Designing a minibinder against a Vibrio vulnificus nuclease

A tryptophan is the lone aromatic residue in this site on the putative pre-16S rRNA nuclease of Vibrio vulnificus. The site also includes a threonine-rich loop, its flanking strands and the protein's N-terminus. All structures and binding outcomes here are computed predictions rather than measurements.

Target sequence: MSRTIMAFDFGTKSIGSAIGQEITGTASPLKAFKANDGIPNWDEIEKQIKEWQPNLLVVGLPTDLHGKALETITPRAKKFAQRLQGRFALPVELHDERLSTTEARSELFSMGGYKALSKGNVDCQSAVIILESWFEAQWG

Starting binder: SLRRRLRRRLKREFYPIRVAANPIIIGMVRDMRKNGATEADLAAHDAVVDSFLAEKRRYEELRAAL

Predicted starting complex, target first:
Amino acid sequence: MSRTIMAFDFGTKSIGSAIGQEITGTASPLKAFKANDGIPNWDEIEKQIKEWQPNLLVVGLPTDLHGKALETITPRAKKFAQRLQGRFALPVELHDERLSTTEARSELFSMGGYKALSKGNVDCQSAVIILESWFEAQWG
Amino acid sequence: SLRRRLRRRLKREFYPIRVAANPIIIGMVRDMRKNGATEADLAAHDAVVDSFLAEKRRYEELRAAL
């Protein structure tokens, strides 16, 4: 069977997540995890990992429009990925998430207007965009 | 533009199919990993995957024609 992939959109106040299957090349929103200065409730993340048993974790690496690292948030996203790997002993990949939040807001607005733009919806849809971009990169 | 509007509408129509199918497929994989897969389980999984891939291919073909 193909791999199940869980992706994360790191933020200091909220971490969005998505789940997908490699054979379909698509993702669905999962859960937004509240974070305190980038630190989530790890038990809540563990519950999702135990529930869905992903084979690989993907963390969006926030960059500017030209793919350059953002001084503050990019190192913290990398640290979040290291903590995931250390806590759950799963492979973790970083993926360039250029403009994923902007795309998430646009997609949610087209689907349900301003009501669809809740913070949790945007964060999880950003993680969907990250994971689907990761899938497209695997196919070339 | 008209092309962009049509692509947005097409994406909006495909999105519910994707959202409905992925949890089902992922749940089937999870259950088969935990419990072992019967031939019926594999056939049911493959049928759902094939149905979804047919819809995804149709969406991609329509989008590319725009």

The binder meets the target with two helices, chiefly the first. Each variant is built on, and compared with, the current lead, the best design so far.

Binder I26, on the first helix, rests against target I19, G20 and W52. What does I26E do?

Result: Predicted affinity decreases sharply, and no reliable pose emerges. A charged group is probably costly to bury against this largely nonpolar patch.

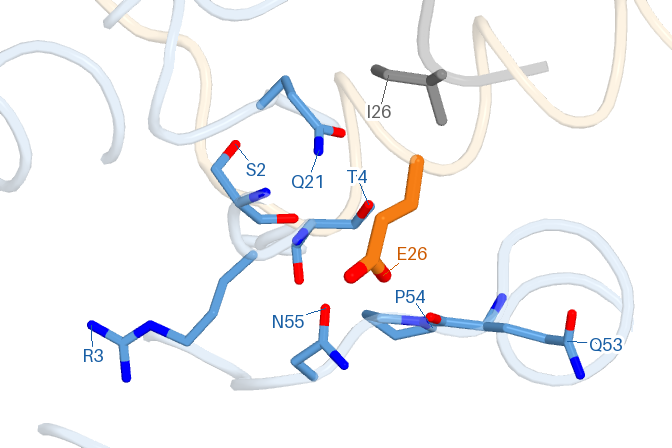
I26E overlaid on the earlier pose, with the old side chain gray, the new one orange, and target residues including T4, Q21 and Q53 blue. These views use one predicted model apiece and draw its polar contacts as dashes; only those that persist from model to model count as bonds in the text.

Binder N22, a turn away, hydrogen-bonds to target T26 and S28 and to the backbone of T26 and A27. How does N22Q, the same amide on a longer arm, fare?

Result: Predicted binding is weaker, and the binder's placement is uncertain. The extra carbon may push the amide past its partners.

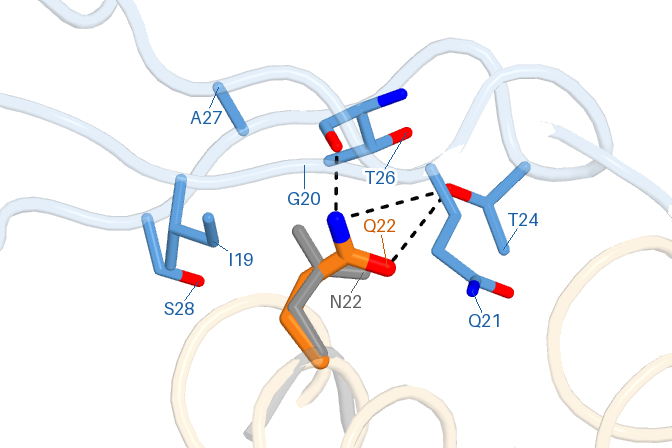
N22Q beside target T24, T26, A27 and S28.

On the second helix, binder F52 lies against target T24 and T26. What follows from F52H?

Result: The variant underperforms badly in silico, with no dependable pose. A smaller, more polar ring may cover the threonine methyl groups less well.

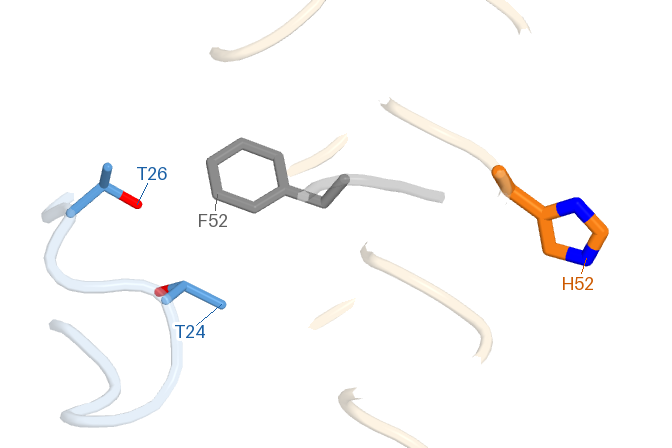
F52H overlaid on the earlier pose, with target T24 and T26.

Binder M32, late in the first helix, touches target M1. What happens with M32Y?

Result: Predicted binding is reduced, and the new contacts cannot be assigned. A rigid ring perhaps adapts to the target's N-terminus less readily than flexible methionine.

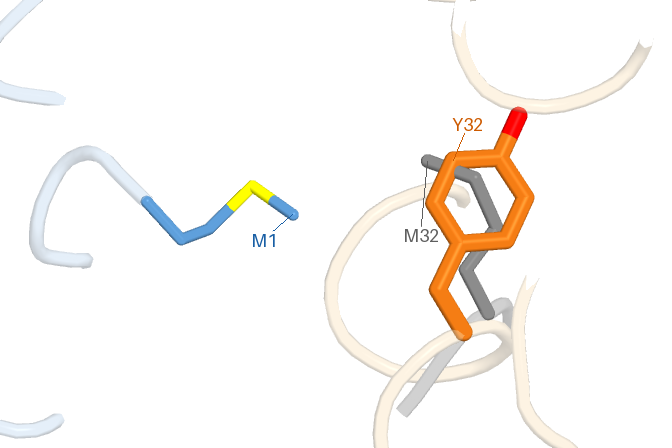
M32Y with target M1.

Early in the first helix, binder K11 forms a salt bridge with target E107. What comes of K11A?

Result: Predicted affinity increases, and this variant replaces the starting design as the current lead. A11 touches target M111. Elsewhere, binder I25 and I26 reach target Q21, binder N22 trades its bond to target A27 for one to T24, and binder R30 and R33 lose links to target E51 and Q53. Exposed salt bridges often contribute little, and a shorter side chain may let the helix settle differently.

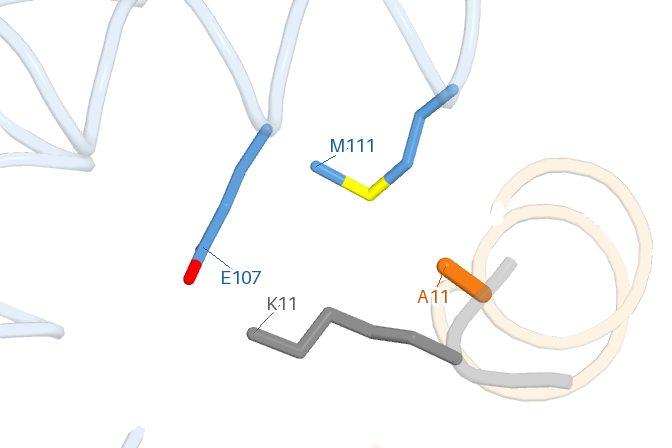
K11A with target E107 and M111.

Binder N22 now hydrogen-bonds to target T24, T26 and S28. How does N22E compare?

Result: Predicted binding is much weaker, without a trustworthy pose. Glutamate is as long as glutamine, so reach is again a plausible problem, perhaps compounded by a misplaced charge.

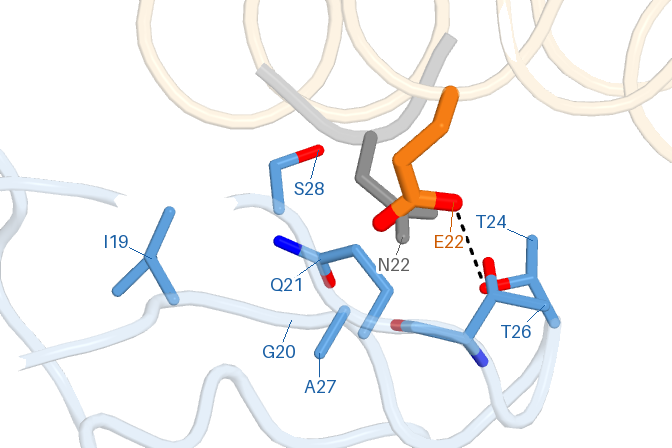
N22E among target Q21, T24, T26 and S28.

What if N22K puts a positive charge in place of that same loop-binding asparagine?

Result: Predicted affinity decreases steeply, and the binder has no clear placement. Lysine is probably too long as well, and its charged tip cannot accept hydrogen bonds.

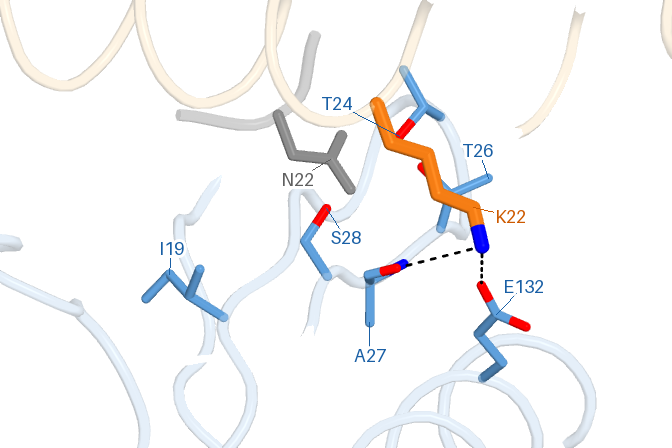
N22K with target T24, T26, S28 and E132.

Binder R18, on the first helix, leans on target T26, hydrogen-bonds with A27 and S28, and pairs with E132. What is the effect of R18A?

Result: Predicted binding is greatly reduced, leaving the pose unresolved. Alanine presumably lacks the reach and hydrogen-bond donors to hold the loop.

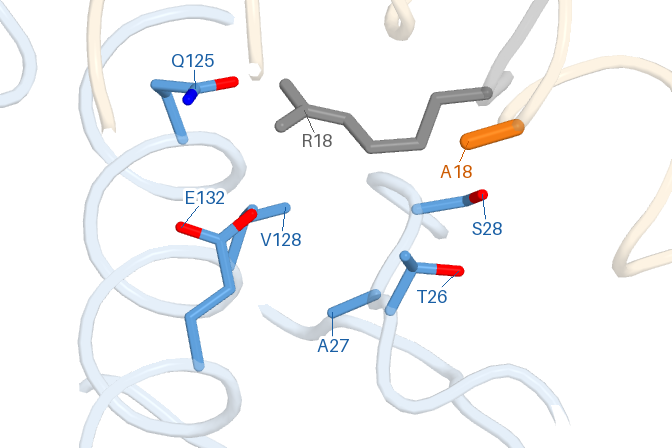
R18A with target T26, A27, S28 and E132.

In the current lead, binder I26 contacts target T4, I19, G20, Q21 and W52. Where does I26S take the design?

Result: The variant outperforms in silico, and I26S is carried forward with K11A. Serine hydrogen-bonds to target Q21 and the pose shifts, with binder N22 gaining a bond to the target's I19 backbone while losing the one to T24. Unlike glutamate, a small neutral side chain may let the helix sit more snugly against the strand.

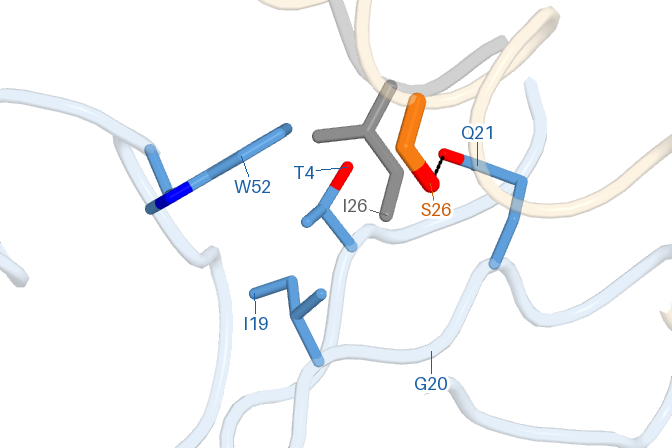
I26S with target T4, I19, G20, Q21 and W52.

Binder A21, midway along the first helix, has no consistent contact with the target. What does adding a hydroxyl through A21S do?

Result: Predicted binding is far weaker, with no reliable pose. The contacts do not explain this, though serine's lower helix propensity might contribute.

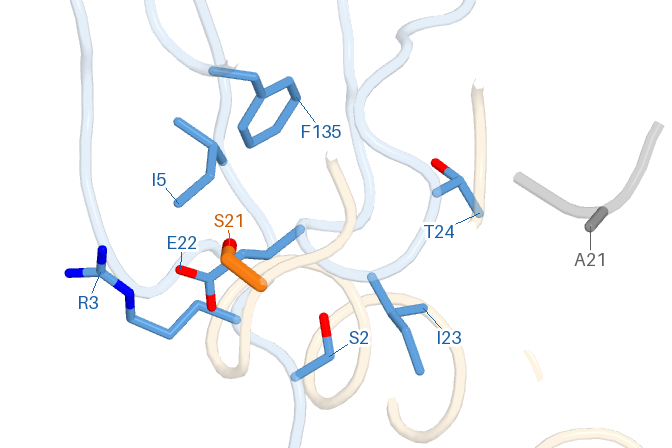
A21S overlaid on the earlier pose, with target E22, I23, T24 and F135.

Binder R30, on the first helix, lies against target E51 and W52 and once again forms a salt bridge with E51. How does R30W fare?

Result: Predicted affinity decreases markedly, and no convincing complex forms. Tryptophan cannot make the salt bridge, and its bulk may crowd the target helix.

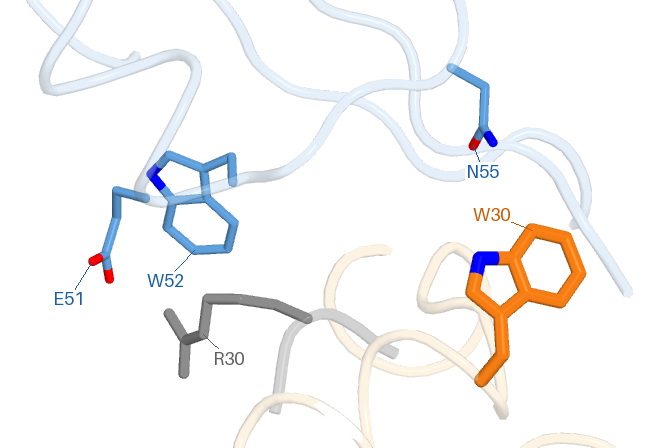
R30W overlaid on the earlier pose, with target E51, W52 and N55.

On the first helix, binder V19 has no stable target contact, while binder R33 hydrogen-bonds to target N55 and the Q53 backbone. What do V19K and R33K do together?

Result: Predicted binding is improved, and both mutations join the current lead. K19 touches target T26, bonds to the A27 backbone and forms a salt bridge with E132. K33 keeps arginine's partners and engages target Q53 further. Either mutation could be responsible, since neither is tested alone.

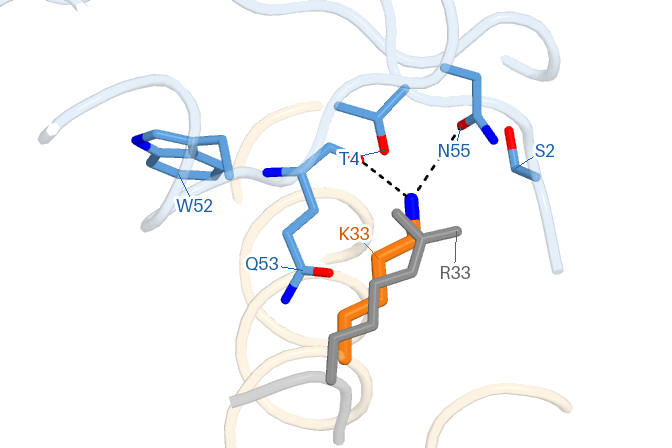
R33K with target W52, Q53 and N55.

Binder N22 now touches target A27 and hydrogen-bonds to S28 and the backbone of I19 and Q21. What does N22D bring?

Result: Predicted binding is stronger, so N22D is kept. Aspartate nestles against target G20, Q21 and T24, bonding to T24 and the Q21 backbone. It matches asparagine in length, whereas glutamine, glutamate and lysine are longer, which suggests that size matters more here than neutrality.

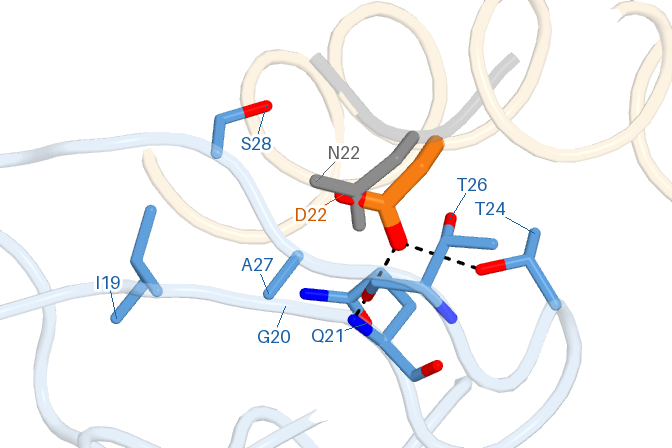
N22D among target G20, Q21, T24 and S28.

Binder R18 now bonds to the backbone of target T24 and G25, and also holds T26. What happens when R18E reverses its charge?

Result: The variant underperforms by a wide margin in silico. Glutamate keeps the contacts with target T26 but loses those with T24 and G25, probably because it cannot donate hydrogen bonds to backbone carbonyls.

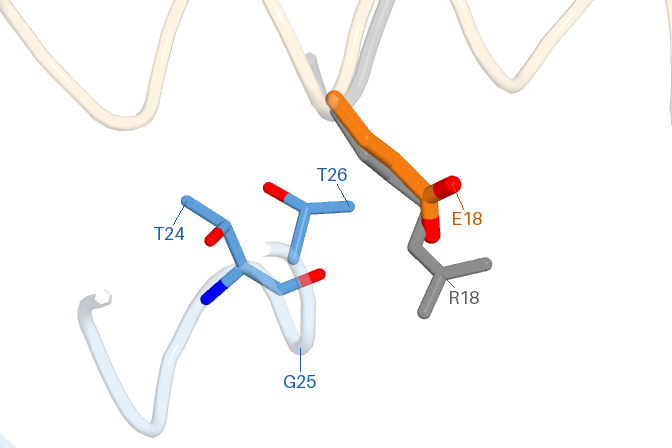
R18E with target T24, G25 and T26.

Binder V29, on the first helix, sits against target M1. How does V29T compare?

Result: Predicted binding is essentially unchanged, and the current lead keeps valine. Threonine only grazes target M1, T4 and Q21. Its similar branched shape may explain the tolerance.

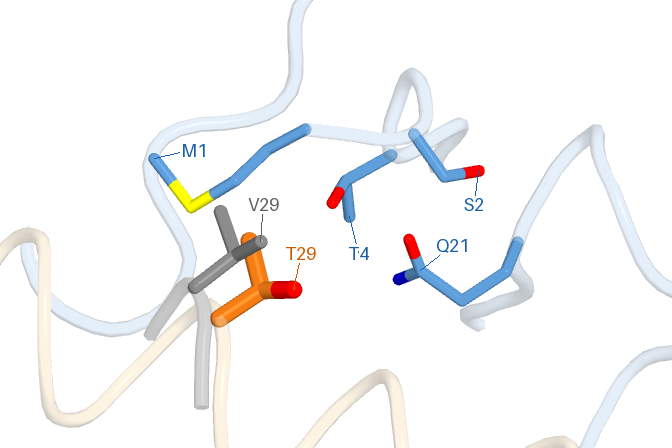
V29T with target M1, S2, T4 and Q21.

Binder M32 still rests on target M1. What is the effect of M32R?

Result: Predicted affinity decreases. Arginine scarcely reaches target M1, binder H45 loses its contact with that residue, and binder K33 loses its bond to target N55. As with tyrosine, a larger, more polar side chain seems to suit this spot less well.

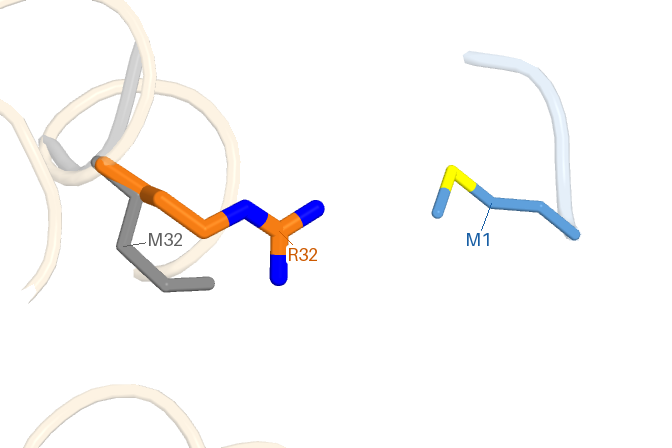
M32R with target M1.

The best design overall carries K11A, V19K, N22D, I26S and R33K. Its predicted binding is far stronger than the starting design's, and its interface is modelled with confidence.

Final binder: SLRRRLRRRLAREFYPIRKAADPIISGMVRDMKKNGATEADLAAHDAVVDSFLAEKRRYEELRAAL

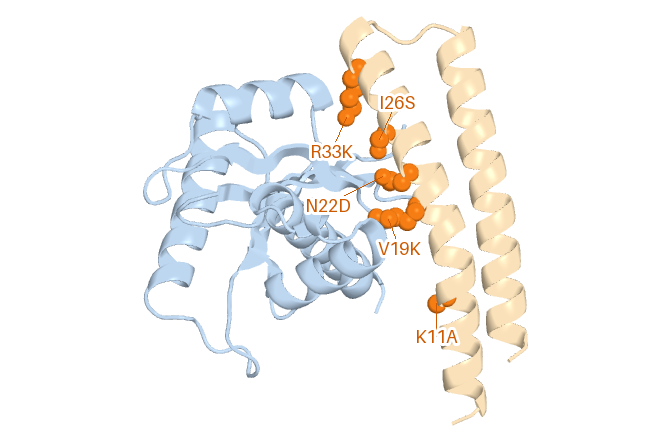
The final complex, with the target pale blue, the binder pale orange and the mutated side chains as orange spheres.

The predictions favor a helix that lays short polar side chains against the target's G20 to T24 stretch: aspartate at binder position 22 and serine at 26. Beside them, they favor arginine at 18 to donate hydrogen bonds to the target's loop backbone. Lysines at binder positions 19 and 33, favored as a pair, reach target E132 and the Q53 and N55 region respectively.

Around this core, the predictions favor binder R30 against target E51 and W52, binder F52 over target I23 and T24, and binder M32 on target M1. Alanine suits binder positions 11 and 21, and either valine or threonine suits 29. They argue against long side chains at 22, glutamate at 26, alanine or glutamate at 18, serine at 21, tryptophan at 30, histidine at 52, and bulkier, more polar residues at 32.